A minibinder for a DUF3343 protein

The starting design was a 69-residue minibinder that sat with its second and third helices against the target, a DUF3343 domain-containing protein from a Clostridiaceae bacterium. All structures and binding effects here were computed rather than measured, and may be mistaken.

Target sequence: MEQQPEKKVNYVFLPDTASVMALYEVVHGASIRCTIAPTPREADHCCGVCLIFEDDTMQNKIRELAEAHAIPIDAFWSQSDRNDPERYRFC

Starting binder: SEEEEAVIAEVDTPEQAEFIKNAFKMLRYAKKAVKNGEITEEDYNEIKDALKKKGKGDKIDKVIKIVDS

In silico complex, binder last:
């Protein structure tokens, strides 16, 4: 079993599919790259669909866009939050 | 499309209709993401399964057939 290369993936968890679609369209309208993806099992989150994005620096802009459009966000997860508890020094 | 509008017209409430409209959008964006290499076919299949659990499973089967055709 090969370990995956160090692709950075950040997650946005939202309470329902309507919120996922609303945020996706708002974020894309702001020219920020994000993608619809299945929610990782480690999150144990009730909505099985989430958004992913690669650019860590966009998280605050995504949060601001959601707030401006009254879109609820349940959580943000980083790749570190998912992959490696031993590396939680900064979380 | 005419097929999409027929599925939307089959549901009982405006809330169900909105869910089906969002399901069409979501699957179309996800299918494009597979084509672009952003997610895998397995990821796409998991999204389909998540939508089936959320609501009108028989209507979601119709949505999937239309999007994948």
């Amino acid at each position: 079993m090969e370990q995956q290369p160090e692709k950075k993936v950040n997650y946005v968890f939202l309470p329902d599919t309507a919120s996922v679609m609303a945020l996706y369209e708002v974020v894309h309208g702001a020219s920020i790259r994000c993608t619809i993806a299945p929610t990782p099992r480690e999150a144990d989150h009730c909505c099985g669909v989430c958004l992913i994005f690669e650019d860590d620096t966009m998280q605050n802009k995504i949060r601001e866009l959601a707030e401006a459009h009254a879109i609820p966000i349940d959580a943000f997860w980083s790749q570190s939050d998912r992959n490696d508890p031993e590396r939680y020094r900064f979380c | 499309s005419e097929e999409e509008e027929a599925v939307i017209a089959e549901v009982d409430t405006p809330e169900q209709a909105e869910f089906i409209k969002n399901a069409f959008k979501m699957l179309r964006y996800a299918k494009k993401a597979v084509k672009n290499g952003e997610i895998t076919e397995e990821d796409y299949n998991e999204i389909k399964d998540a939508l089936k659990k959320k609501g009108k499973g028989d209507k979601i089967d119709k949505v999937i057939k239309i999007v994948d055709s």

On the binder's second helix, M26 lay in a largely hydrophobic target patch formed by T17, V20, M21, I36 and V49. Binder N22 and Y29 leaned on target M21, and binder K25 paired with target E25. From the following loop, binder E38 hydrogen bonded to target T35, while the third helix covered target I36, A37, P38 and G48. Each mutant was compared with the parent sequence, meaning the best design up to that point.

The first mutant was F19N/K25I/M26L/K54Y. Besides changing the salt bridge and the methionine in the patch, it replaced F19, which grazed target T17, and K54, which grazed target C46 and C47. Set against the parent sequence, it was a far weaker binder in the prediction. No reliable bound arrangement emerged. Losing the charge pair may have contributed, but no mutation was isolated.

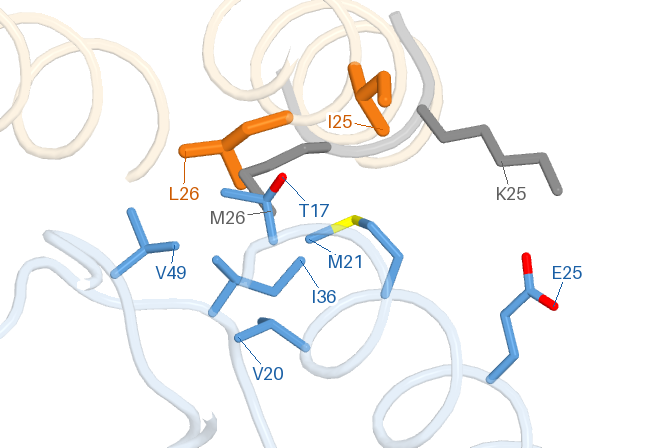
M26L and K25I near target M21, E25 and I36, with old side chains gray, new ones orange and target residues blue. The close-ups each come from a single predicted structure, whose polar contacts are dashed; some don't hold up in repeat predictions, and the text doesn't count them.

M26H/E46L/A50D/K54R changed the same methionine and three residues of the third helix, where E46 touched target P38, A50 touched target G48, and K54 skirted the target cysteines. It yielded a binder expected to grip far less firmly, with no trustworthy placement. Polar histidine in the patch, or aspartate against the target backbone, could have been costly to bury.

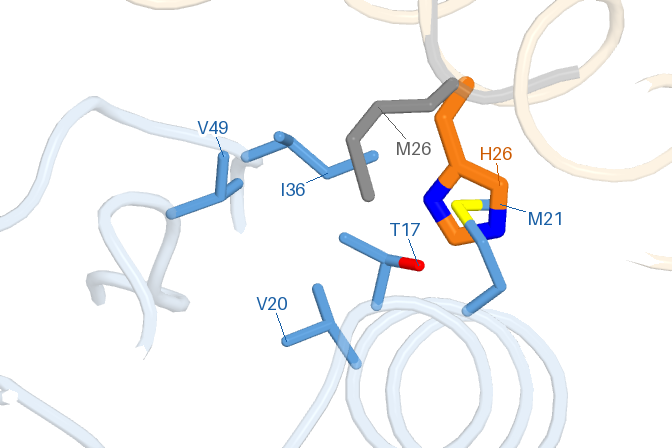
M26H, laid onto the earlier pose, among target T17, V20, M21, I36 and V49.

Next came M26F/E38Q/I39V/I47T. Alongside M26 and the hydrogen-bonding E38, it altered loop residue I39, which brushed target T35 through A37, and I47, which rested on target I36 through P38. Predicted binding was greatly diminished, and the complex was uncertain. Phenylalanine may have crowded the patch while threonine gave the target strand less hydrophobic cover.

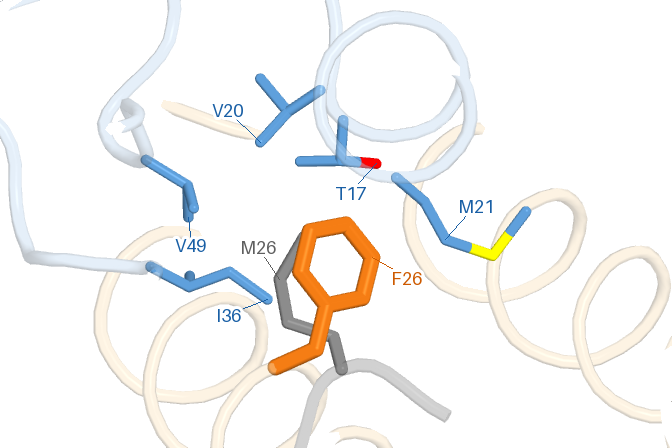
M26F among target T17, V20, M21, I36 and V49.

M26I/K54Q replaced the methionine in the patch and the lysine near target C46 and C47. The bottom line was improved predicted binding, and this became the parent sequence. I26 touched target T17, M21, I36 and V49, though no longer V20. Q54 settled against target C47 and hydrogen bonded to the backbone of target G48, and binder F19 now rested on target T17. Isoleucine plausibly offered a more rigid hydrophobic shape, while glutamine's amide suited exposed backbone. Either or both could explain the gain.

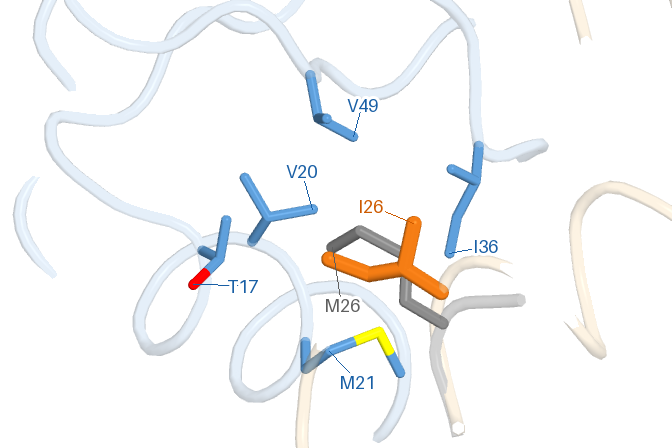
M26I among target T17, V20, M21, I36 and V49.

In Q16E/A17K/F19Y/I66V, only F19 had a steady partner, target T17. Q16 and A17 on the second helix and I66 on the fourth had none. Against the parent sequence, this mutant was a stronger predicted binder, so it became the new parent sequence, carrying M26I/K54Q along. Y19 still lay on target T17, and the others remained without steady partners. The contacts did not explain the improvement.

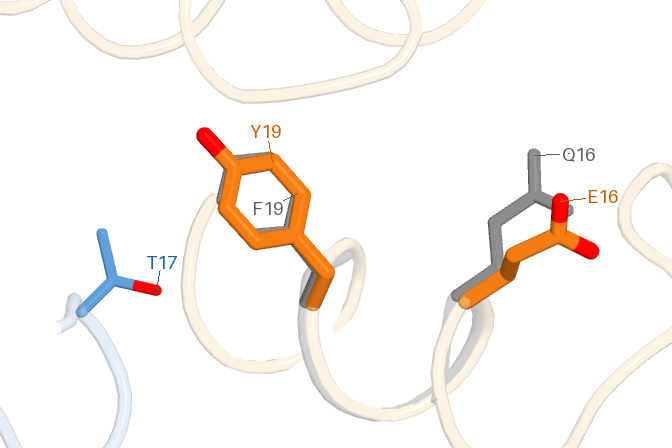
F19Y and Q16E, shown with target T17.

I26M/I39K/E46G/Q54R changed I26, now against target T17, M21 and V49, along with I39 near the target strand, E46 on target P38 and Q54 at target C47 and G48. The resulting binder was predicted to hold far less firmly and could not be placed reliably. Methionine had been accommodated in the starting design, so it seemed an insufficient explanation. Glycine in a helix and a charge at 39 were other suspects.

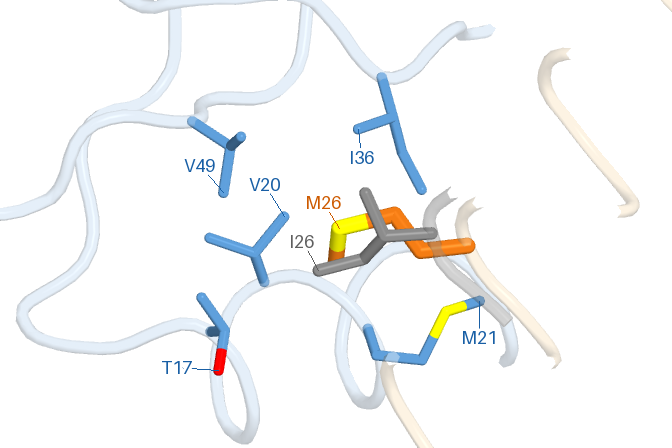
I26M among target T17, V20, M21, I36 and V49.

I26V/E38P/I47A/L51S altered I26 in the patch, E38 on target T35, I47 on the target strand, and L51, a third-helix residue that grazed target T17 and V49. Computed binding fell sharply, leaving no dependable pose. Trimming three hydrophobic side chains probably weakened both the interface and the binder's own packing.

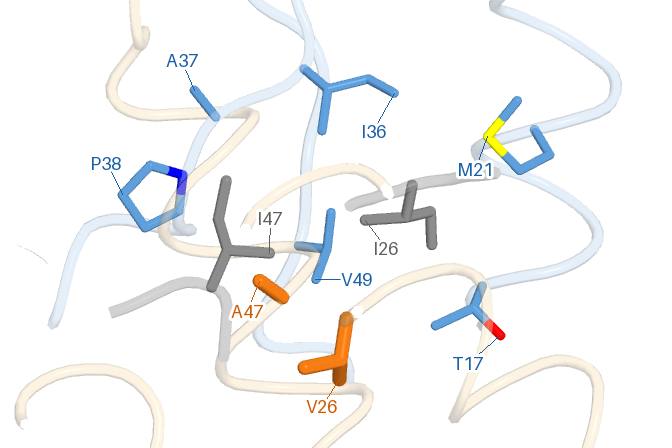
I26V and I47A, laid onto the earlier pose, near target M21, I36, P38 and V49.

I26S/E38S/I39V/E46F changed the residue in the patch, the loop pair beside target T35, and the glutamate on target P38. The prediction came down to much poorer binding, with no convincing complex. Small, polar serine was likely a poor substitute for isoleucine against target M21 and V49, although it was not tested alone.

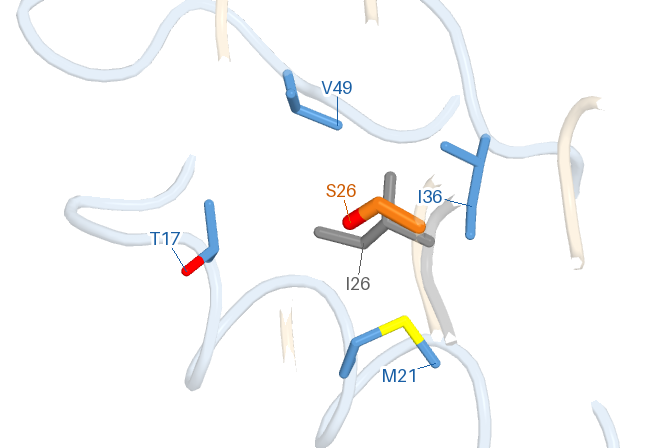
I26S, laid onto the earlier pose, among target T17, M21, I36 and V49.

I26V/D43L/E46V/L51S replaced I26 and L51, both near target T17 and V49, and the third-helix acids resting on target P38. Beside the parent sequence, it was a far weaker modelled binder. The pose shifted: V26 touched target T17, A18 and M21, L43 covered target I36 through P38, V46 made only glancing contact, and S51 hydrogen bonded to target T17. Binder Q54 reached target D16, but binder Y19 left target T17, and binder N22 and K25 left target M21. The new contacts apparently could not repay loosening the second helix.

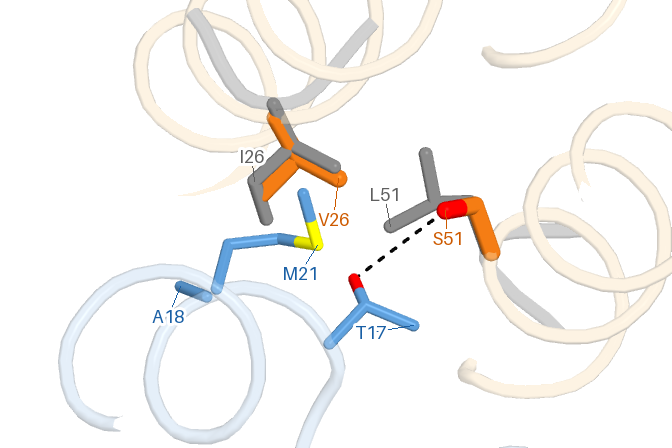
I26V and L51S near target T17, A18 and M21, with the old binder laid onto the new pose.

D43T/E46L changed only the two acids on target P38. It gave a binder expected to grip much less firmly. Both new side chains still touched that proline, but binder I26 lost target V49, and binder E38 lost its packing and hydrogen bond with target T35. The acids may have helped to seat the binder, though their own contacts did not show how.

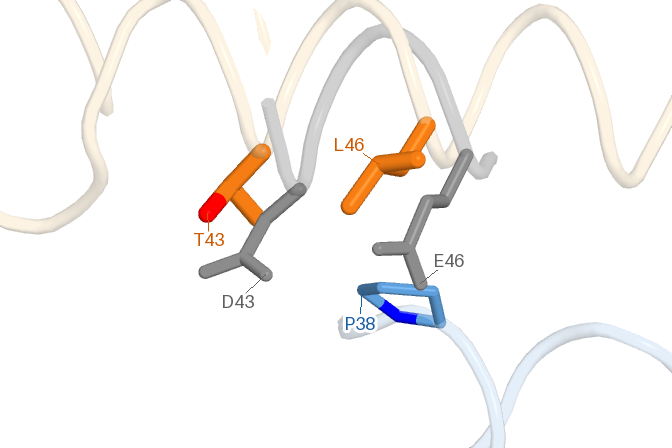
D43T and E46L beside target P38.

K25T/E38I/I39V/D43Y replaced K25, which touched target M21 and paired with target E25, as well as the loop pair near target T35 and D43 on target P38. Predicted binding was greatly reduced. Y43 lay on target A37 and P38, and T25 kept target M21, but the salt bridge was gone. I38 and V39 only brushed target T35, and binder I26 lost target V49. Added nonpolar surface seemingly did not replace the polar links.

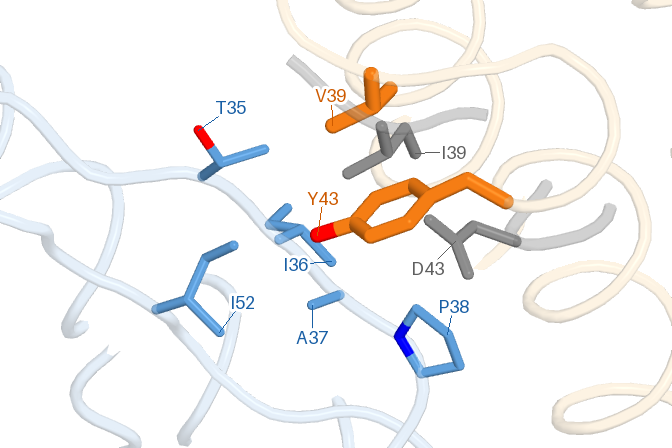
D43Y and I39V near target T35, I36, A37 and P38.

Y19N/K25R exchanged the tyrosine on target T17 and the lysine at target M21 and E25. The upshot was poorer predicted binding. R25 kept both of the lysine's interactions, whereas N19 had no steady partner and binder I26 lost target V49. That suggested the missing ring mattered, without clearing the arginine.

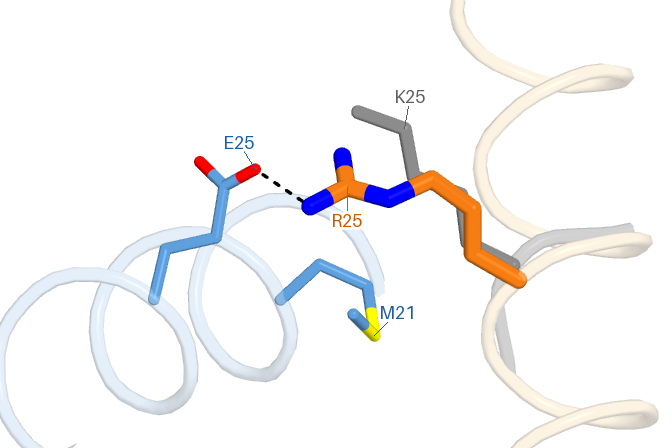
K25R beside target M21 and E25.

Y19R/I47G replaced the same tyrosine and the isoleucine covering target I36, A37 and P38. Relative to the parent sequence, it was predicted to be a far weaker binder, and its position was unresolved. Glycine probably removed hydrophobic cover and loosened the third helix, and losing the ring may have added to the cost.

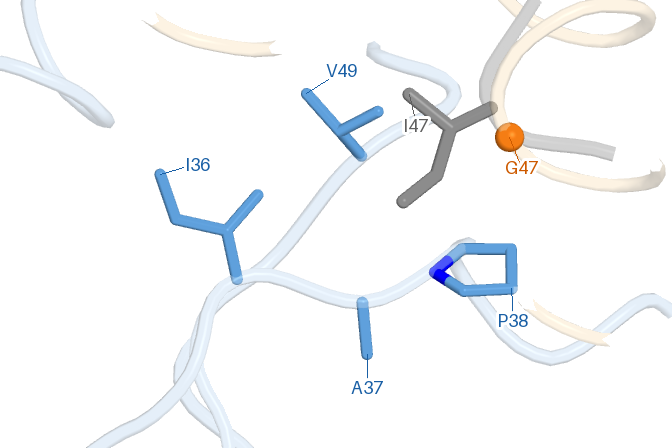
I47G near target I36, A37, P38 and V49.

I26L/I39Y/D43N/A50G changed I26 in the patch, I39 near the target strand, D43 on target P38 and A50 on target G48. It produced a binder with a far looser predicted grip and no well-defined pose. Leucine is about as hydrophobic as isoleucine, so any cost at 26 was probably one of shape. A bulky loop residue or a helical glycine could equally have been responsible.

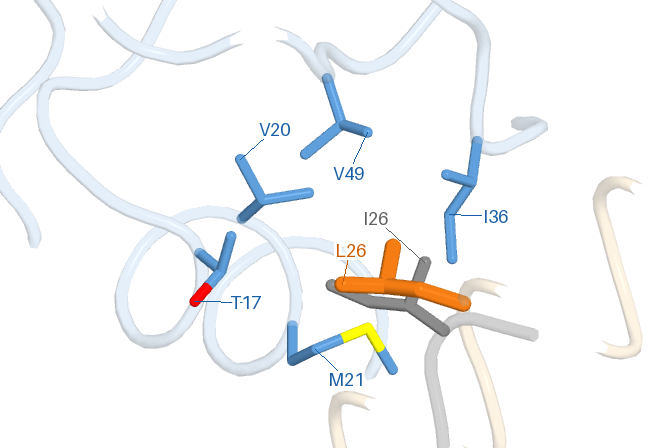
I26L among target T17, V20, M21, I36 and V49.

E38D/A50G shortened the glutamate bonded to target T35 and the alanine on target G48. Modelled binding was strongly diminished. D38 still touched target T35 but traded the hydrogen bond for a salt bridge with target R33, and G50 had no steady contact. Binder Y19 lost target T17, binder Y29 lost target I36, and binder Q54 lost its bond to target G48. Alanine's methyl group may have steadied the helix against the target loop.

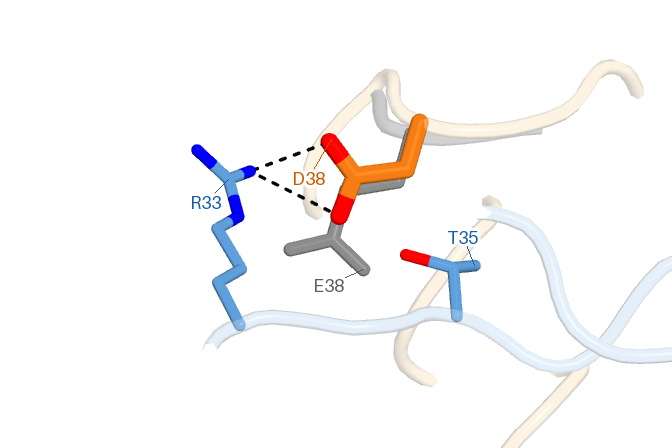
E38D beside target R33 and T35.

E38D/D43E/A50L/Q54M altered the residues lying on target T35, P38, G48 and C47, respectively. The net prediction was poorer binding. D38 again paired with target R33, E43 kept target P38, and L50 touched target P38 and G48. M54 stayed on target C47 without the backbone hydrogen bond, and binder I47 lost target I36. Leucine evidently found room, but the lost hydrogen bonds and packing may have outweighed its extra contact.

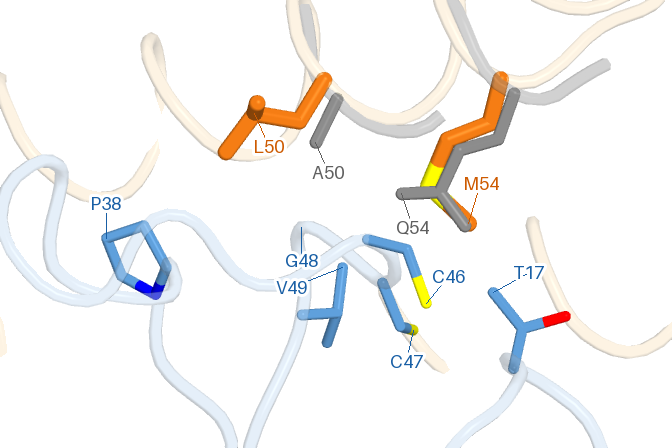
Q54M and A50L near target P38, C47 and G48.

E38D/I47P/A50E/Q54A changed E38 on target T35, I47 on the target strand, and A50 and Q54 at the target loop around G48. Compared with the parent sequence, it was a much weaker computed binder. It adopted a different pose, with D38 paired to target R41, P47 grazing target T17 and A54 lacking a steady partner. E50 hydrogen bonded to target T17 and A18 but sat near the like charge of target D16. Proline plausibly disrupted the third helix.

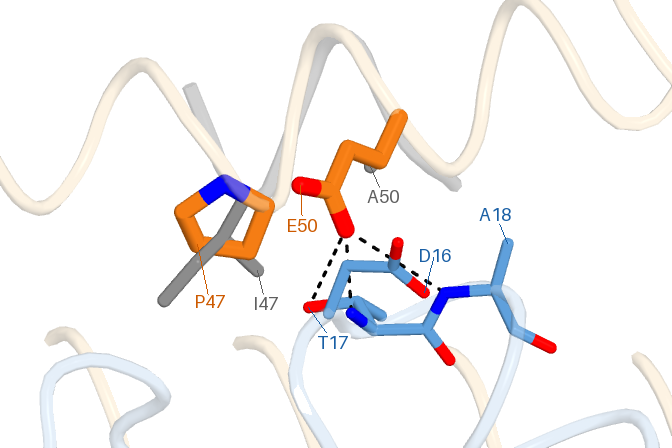
A50E and I47P near target D16, T17 and A18, with the old binder laid onto the new pose.

The best design overall carried Q16E/A17K/F19Y/M26I/K54Q/I66V. It was predicted to bind far better than the start, with a confidently modelled interface.

Final binder: SEEEEAVIAEVDTPEEKEYIKNAFKILRYAKKAVKNGEITEEDYNEIKDALKKQGKGDKIDKVIKVVDS

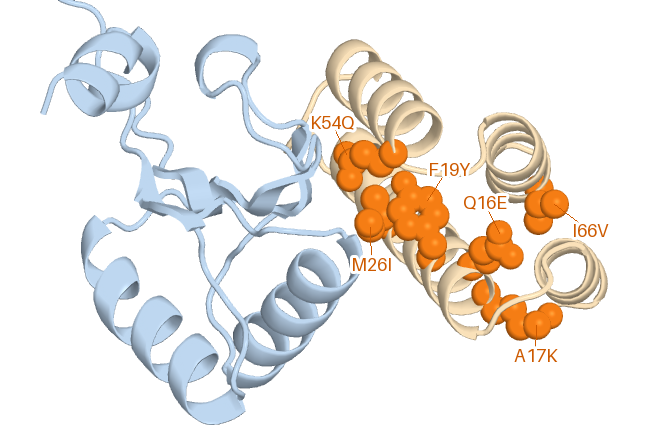
The final complex, with the target pale blue, the binder pale orange and side chains that differ from the start as orange spheres.

The predictions favored a hydrophobic center, with isoleucine at binder position 26 against target T17, M21 and V49, and another at 47 over target I36 through P38. Around it, the best binder had tyrosine at 19 on target T17, N22 and Y29 on target M21, alanine at 50 on target G48, and acids at 43 and 46 beside target P38. The favored polar links were lysine at 25 to target E25, glutamate at 38 to target T35, and glutamine at 54 to the backbone of target G48.

Mutations always came in groups, so these individual preferences remained inferences. Taken together, the predictions argued against small or polar residues at 26 and 47, glycine or proline in the third helix, and trading the polar rim for more hydrophobic surface.